# Reshaping a minibinder against an Acidiphilium DUF6969 protein

We start with a helical minibinder of 66 residues, which lays its second and third helices against a DUF6969 domain-containing protein from an unclassified Acidiphilium.

The target sequence: MSGWRFFYHAHAVRERLRAEHGHFHIFTPGPAGGMGFTHLIGISVDVQGLPIRLFTTNRWVTDEAWQPAAAIGRRVLRPRLAGASPGDVACWLENLVVLFAPDIVALLYARDARMGSGIGPGDRRFEDRRLRIPSQTRVSLAAALRRLAAA

The starting binder: KFEFDKKKVKKLIRKIVGIEGDEGQILFQSLLINIVRKYVKRGATPEEVENLIDFLFEFFEELKKR

Everything here is computed rather than measured: the structures are predictions, and each mutation's effect is inferred from them.

On the binder's second helix, Gln29 hydrogen-bonds to the target's Trp92 and Gly49 backbone, and Ser30 to its Asn95. The binder's Leu32, Ile33, Val36 and Val40 cover a hydrophobic surface formed by the target's Leu99, Leu141, Leu145 and Leu148. The third helix follows the target from Leu141 to Ala149, with the binder's Glu50 and Asp54 forming salt bridges to Arg146.

Each design is compared with the baseline, the best so far. Mutations are always in the binder.

## Ser30→Thr and Asn34→Arg

Introducing Ser30→Thr and Asn34→Arg raises predicted binding. Thr30 gives up serine's hydrogen bond to the target's Asn95, bonding instead to the backbone of Pro86 and packing against that residue. Threonine's extra methyl group plausibly suits the proline ring. Asn34 only grazed the target's Asn95, while Arg34 also brushes Pro86 and Cys91. We cannot divide the credit, and both go into the baseline.

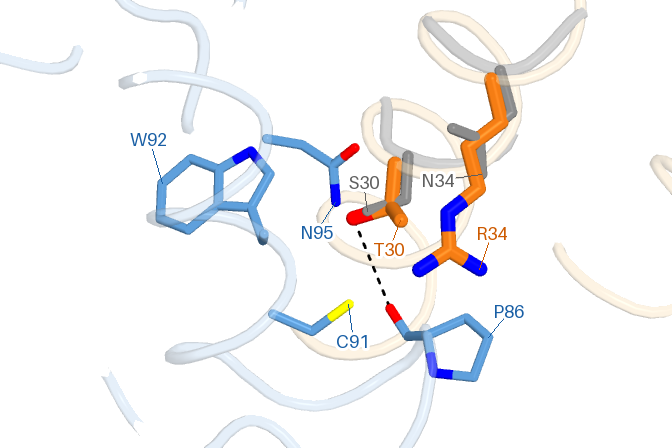
Ser30→Thr and Asn34→Arg near the target's Pro86, Cys91 and Asn95, with old side chains gray, new ones orange and target residues blue. The close-ups each come from a single predicted structure, whose polar contacts are dashed; the text follows the consensus of the predictions, so the two can differ.

## Gln25→Tyr and Ile26→Leu

Here is the call for Gln25→Tyr with Ile26→Leu: predicted binding is down. Tyr25 keeps glutamine's contact with the target's Gln48 and adds Leu50. Leu26 rests on the target's Val89 and Trp92, just as isoleucine did. The contacts do not explain the drop, and the baseline stands.

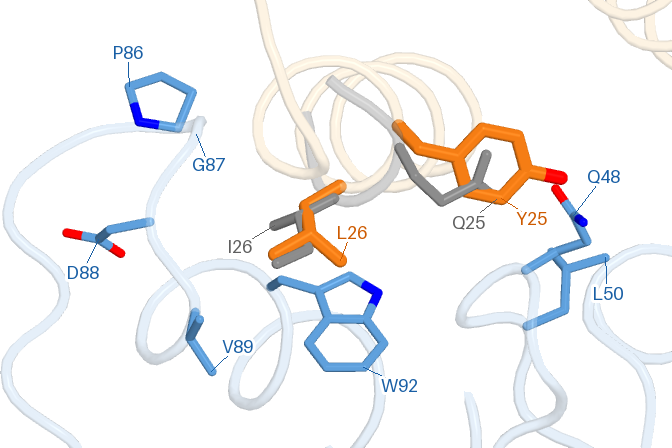
Gln25→Tyr and Ile26→Leu with the target's Gln48, Leu50, Val89 and Trp92.

## Gln29→His and Leu31→Phe

With Gln29→His and Leu31→Phe, the binder is expected to bind far more weakly than the baseline, and it has no reliable placement on the target. Leu31 had no consistent contact. Gln29, however, bonded to the target's Gly49 and Trp92 while nestling against Leu50 and Leu141. Histidine is polar too, but its rigid ring probably cannot reproduce the reach and geometry of the amide. We keep neither mutation.

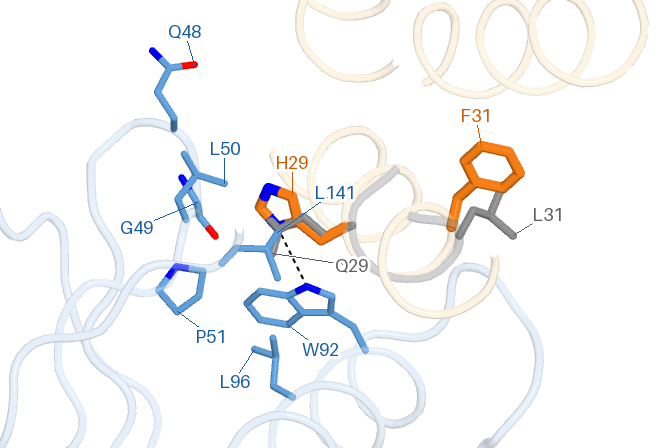
Gln29→His and Leu31→Phe with the target's Gly49, Leu50, Trp92 and Leu141.

## Arg34→Ser and Val49→Thr

Introducing Arg34→Ser and Val49→Thr lowers predicted binding. The short serine loses arginine's light touch on the target's Pro86, Cys91 and Asn95. Thr49, on the third helix, still meets the target's Ala149, but brings a hydroxyl to a nonpolar contact. Either could account for the decline, and both are dropped.

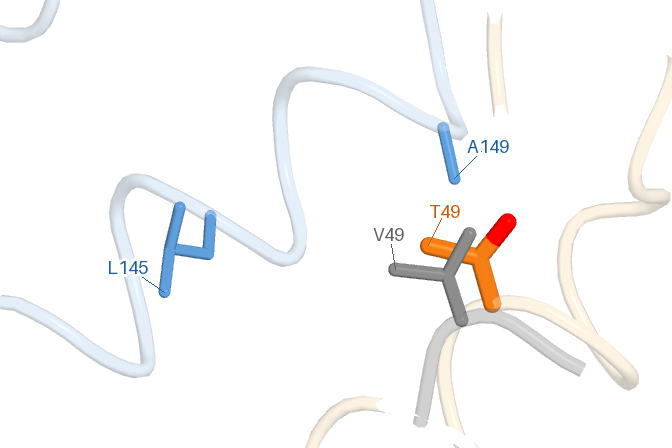
Val49→Thr beside the target's Leu145 and Ala149.

## Gln29→Trp and Val40→Trp

For Gln29→Trp with Val40→Trp, the call is that predicted binding falls sharply, with no trustworthy docking. Tryptophan at 29 removes the amide that bonded to the target's Gly49 and Trp92. At 40, it replaces a compact valine lying against the target's Leu148 and Ala149. Crowding is plausible at either site, so we stay with the baseline.

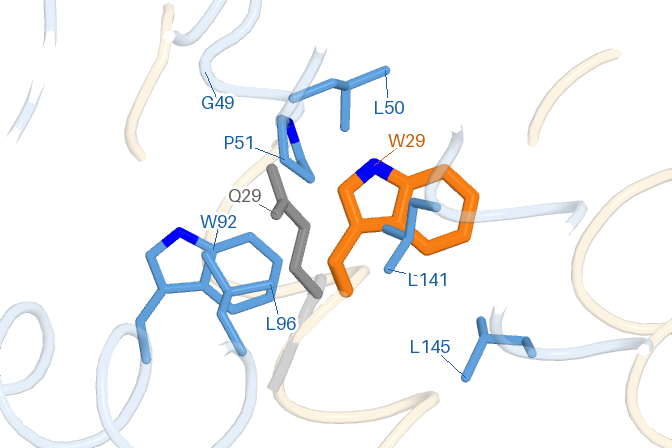
Gln29→Trp among the target's Gly49, Leu50, Trp92 and Leu141.

## Arg34→Leu and Glu61→Arg

Next come Arg34→Leu and Glu61→Arg, and this binder is predicted to bind about as strongly as the baseline. Leu34 retains just a glancing contact with the target's Asn95. Arg61 loses glutamate's faint contact with the target's Gln48, and the binder's Ile53 slips off Ala142. These contacts seem to matter little, and arginine at 34 appears dispensable in this pairing. The baseline is unchanged.

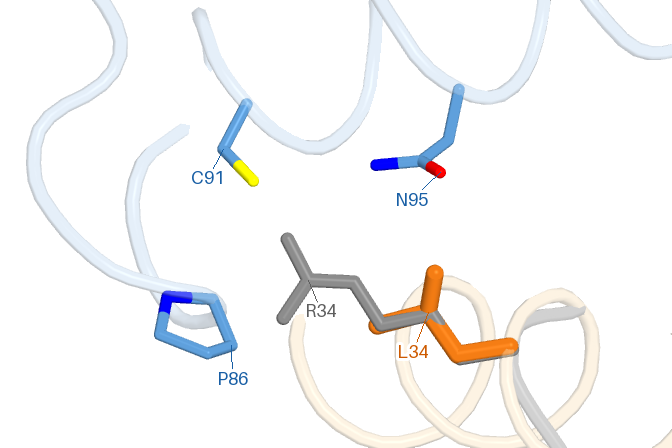
Arg34→Leu near the target's Pro86, Cys91 and Asn95.

## Arg34→Gln and Glu50→Phe

Introducing Arg34→Gln and Glu50→Phe greatly lowers predicted binding and leaves the binder's position uncertain. Phenylalanine cannot form Glu50's salt bridge to the target's Arg146, and glutamine replaces an arginine that only skimmed the surface. It is tempting to blame the salt bridge, but a paired change cannot establish that. We set this design aside.

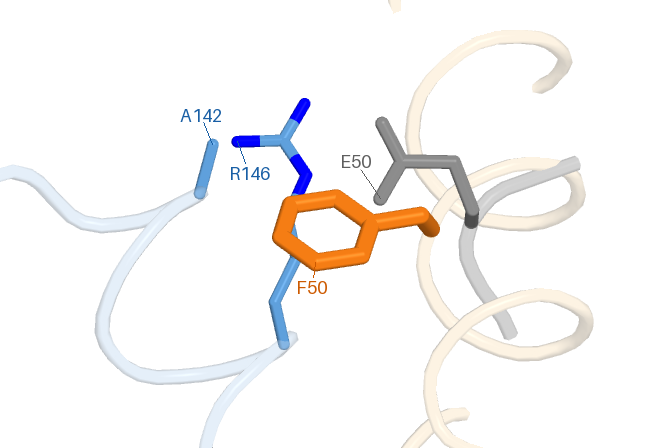
Glu50→Phe, laid onto the baseline's pose, near the target's Ala142 and Arg146.

## Lys6→Glu and Phe57→Ile

The call for Lys6→Glu with Phe57→Ile is that predicted binding goes up. Position 6, on the first helix, makes no lasting target contact before or after. Phe57 lay against the target's Leu141 and Ala142, whereas Ile57 has no persistent partner. The binder's Gln25, Leu32 and Ile53 also lose touch with Gln48, Leu141 and Ala142, respectively. The contacts therefore offer no explanation for the gain. Both mutations join the baseline.

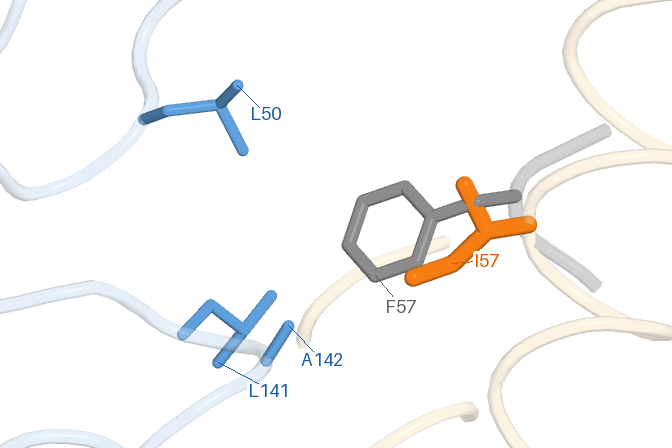
Phe57→Ile near the target's Leu50, Leu141 and Ala142.

## Ile26→Leu and Ile33→Thr

Carrying Ile26→Leu and Ile33→Thr, the binder is modelled as binding far more weakly, without a dependable pose. Ile26 sat against the target's Gly87, Val89 and Trp92, while Ile33 lay among Asn95, Leu99, Leu141 and Leu145. A smaller, polar threonine would probably fill that largely hydrophobic patch poorly. Leu26 has already appeared in a less favored design, though, so it may share the blame. Neither is retained.

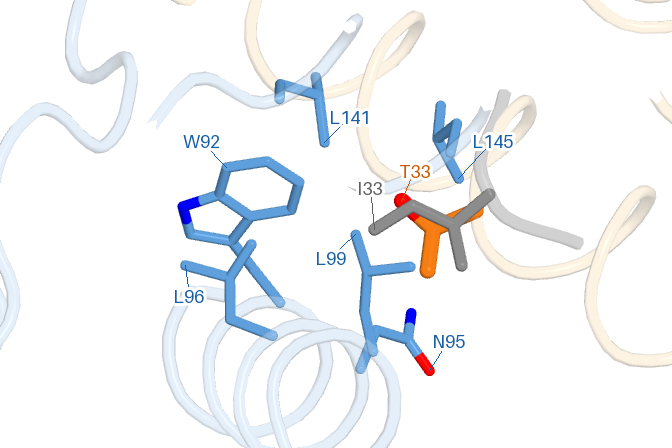
Ile33→Thr among the target's Asn95, Leu99, Leu141 and Leu145.

## Leu32→Phe and Arg34→Lys

Introducing Leu32→Phe and Arg34→Lys cuts predicted binding steeply, and no convincing complex emerges. Leu32 packed against the target's Leu145, where a flat, rigid ring may fit less well. Lysine preserves the charge of Arg34, whose contacts were marginal. That makes position 32 a reasonable suspect, though an unproven one, and the baseline holds.

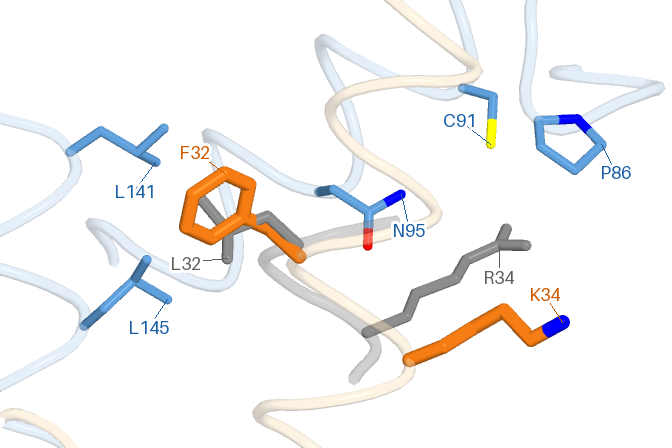
Leu32→Phe and Arg34→Lys, laid onto the baseline's pose, with the target's Pro86, Asn95, Leu141 and Leu145.

## Gly18→Ala and Glu50→Phe

Here is the call for Gly18→Ala with Glu50→Phe: predicted binding is up. Phe50 gives up the salt bridge but still lies against the target's Arg146, and now reaches Ala149. An aromatic ring can pack well along an arginine side chain. Position 18 stays clear of the target, although alanine may steady the first helix. Elsewhere, the binder's Gln25 regains Gln48, while Gln29 loses Leu50 and Val40 loses Leu148.

So Glu50's salt bridge is not essential here. The earlier setback with Phe50 may reflect its partner, Gln34, or the different baseline. We carry Ala18 and Phe50 forward.

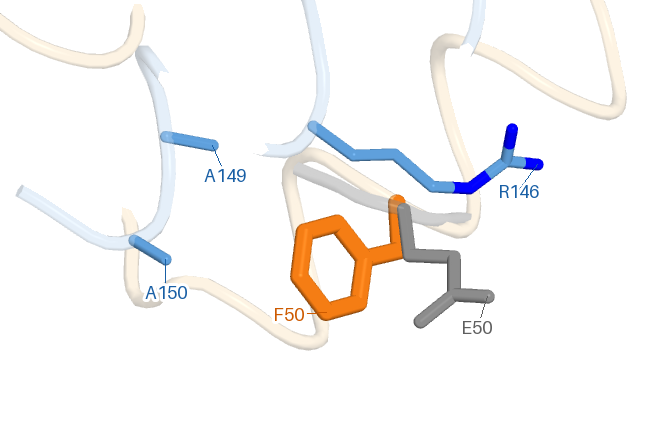
Glu50→Phe beside the target's Arg146, Ala149 and Ala150.

## Gln29→Ala and Arg34→Gln

With Gln29→Ala and Arg34→Gln, we expect far weaker binding than the baseline, and the binder finds no credible position. Alanine cannot make glutamine's hydrogen bonds to the target's Gly49 and Trp92, and offers little to pack against Leu141. Ring-bearing and small replacements at 29 have now fared alike, suggesting that the amide matters. Still, Gln34 has accompanied a large drop before, so we cannot clear it. Both are discarded.

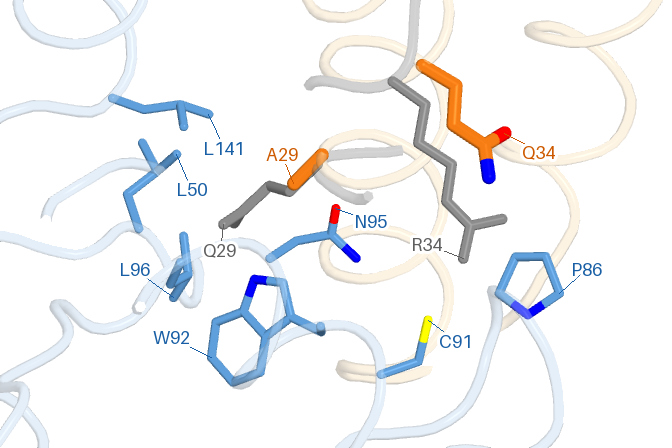
Gln29→Ala and Arg34→Gln, laid onto the baseline's pose, with the target's Pro86, Trp92, Asn95 and Leu141.

## Gln25→Arg and Leu32→Val

Introducing Gln25→Arg and Leu32→Val lowers predicted binding drastically, leaving the docking unresolved. Arginine brings length and charge where Gln25 met the target's Gln48. Valine may be too short to reach the target's Leu145 as leucine did, and it is less comfortable in a helix. Together with the phenylalanine design, this hints that position 32 needs leucine's shape. The baseline remains.

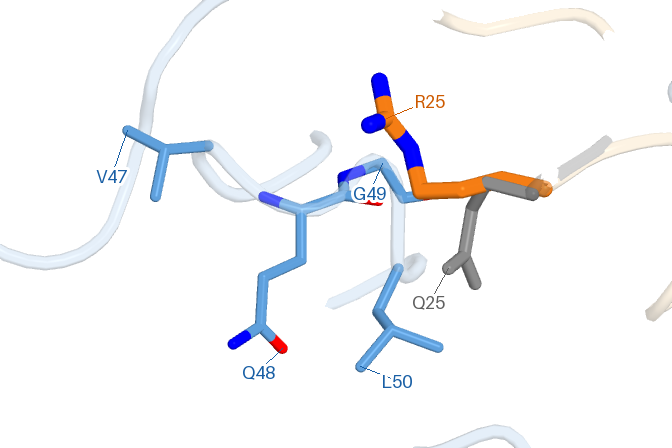
Gln25→Arg, laid onto the baseline's pose, beside the target's Gln48, Gly49 and Leu50.

## Ile33→Phe and Arg37→Phe

For Ile33→Phe with Arg37→Phe, the call is a large fall in predicted binding, with no secure placement. Ile33 fitted against the target's Asn95, Leu99 and Leu141, and Arg37, one turn along, leaned on Leu148. Bulky rings may crowd this face of the helix. Since the threonine design also fared badly, position 33 seems to want both nonpolar character and the proper size. We take neither forward.

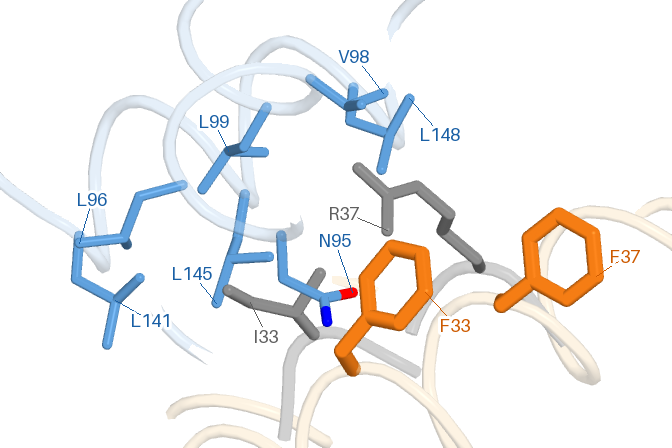
Ile33→Phe and Arg37→Phe, laid onto the baseline's pose, with the target's Asn95, Leu99, Leu141 and Leu148.

## Arg34→Trp and Ile53→Asp

Now take Arg34→Trp and Ile53→Asp: this binder is predicted to bind far more weakly, and its pose is unreliable. Ile53 packed against the target's Leu145 and Arg146. Aspartate might seem a match for that arginine, but it would remove hydrophobic packing and put a charge beside a leucine. Tryptophan also adds bulk where Arg34 lightly met the target's Pro86, Cys91 and Asn95. The baseline stays.

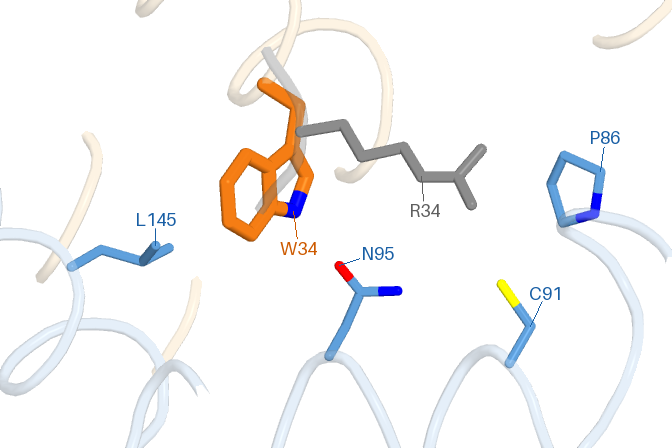
Arg34→Trp, laid onto the baseline's pose, near the target's Pro86, Cys91 and Asn95.

## Arg37→Ile and Ile53→Met

Introducing Arg37→Ile and Ile53→Met sharply reduces predicted binding, with no well-defined complex. Isoleucine may lack the reach that lets Arg37 lie along the target's Leu148. Methionine remains hydrophobic, but its flexible chain may not reproduce the fit of Ile53 against the target's Leu145 and Arg146. Being nonpolar is apparently not enough at one or both positions, and we keep neither mutation.

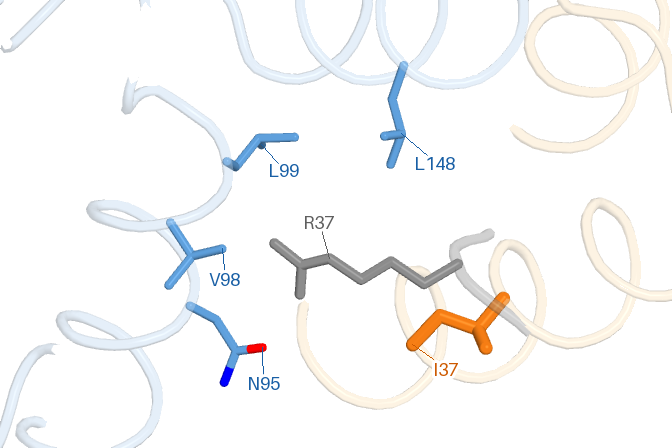
Arg37→Ile, laid onto the baseline's pose, near the target's Val98, Leu99 and Leu148.

## Val40→Ile and Arg66→Gln

Here is the call for Val40→Ile with Arg66→Gln: predicted binding is up. In the baseline, Val40 touched only the target's Ala149, while Ile40 also reaches Leu148. One added carbon plausibly closes a small gap where tryptophan may have been too large. The binder's Pro46 gains the target's Ala150, and Gln25 loses Gln48. Position 66 has no regular target contact either way, though we cannot exclude an indirect contribution. Both are carried forward.

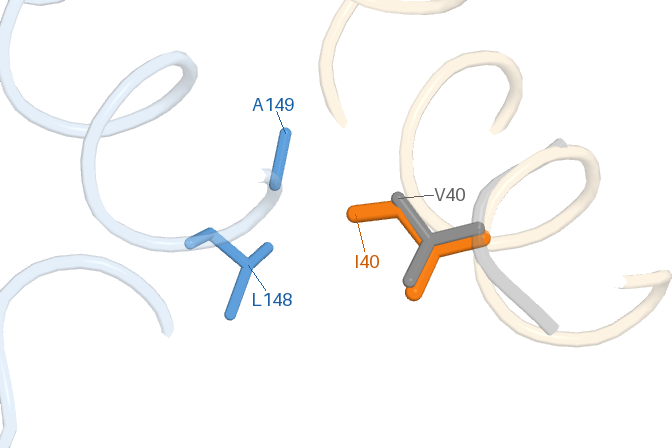
Val40→Ile against the target's Leu148 and Ala149.

## What this target wants

That last design is the best overall, with a confidently modelled interface and predicted binding far above the start. It carries Lys6→Glu, Gly18→Ala, Ser30→Thr, Asn34→Arg, Val40→Ile, Glu50→Phe, Phe57→Ile and Arg66→Gln.

Its sequence: KFEFDEKKVKKLIRKIVAIEGDEGQILFQTLLIRIVRKYIKRGATPEEVFNLIDFLIEFFEELKKQ

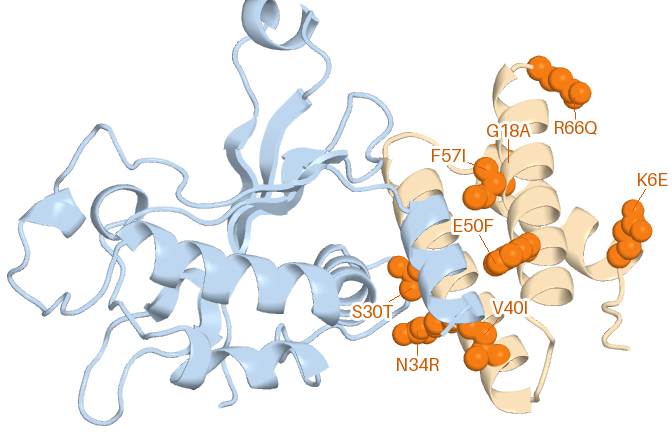
The whole final complex, with the target pale blue, the binder pale orange and side chains that differ from the start as orange spheres.

Because the mutations came in pairs, the preference at any single position remains an inference. The predictions favor a polar anchor on the binder's second helix: Gln29 bonding to the target's Gly49 backbone and Trp92, and Thr30 to the Pro86 backbone. Beside it, the binder's Ile26 covers Trp92, and Leu27 covers Pro86 and Gly87.

They also favor closely fitted aliphatic side chains, the binder's Leu32, Ile33, Val36, Ile40 and Ile53, over the target's Leu99, Leu141, Leu145 and Leu148, with the long Arg37 also resting on Leu148. On the third helix, Asp54 keeps its salt bridge to the target's Arg146, Phe50 packs against Arg146 and Ala149, and the nonpolar Pro46, Val49 and Ile57 meet the target's alanines.

What the predictions advise against is replacing Gln29, changing the size of Leu32 or Ile33, swapping out Arg37 or Ile53, and putting polar groups into the hydrophobic contacts.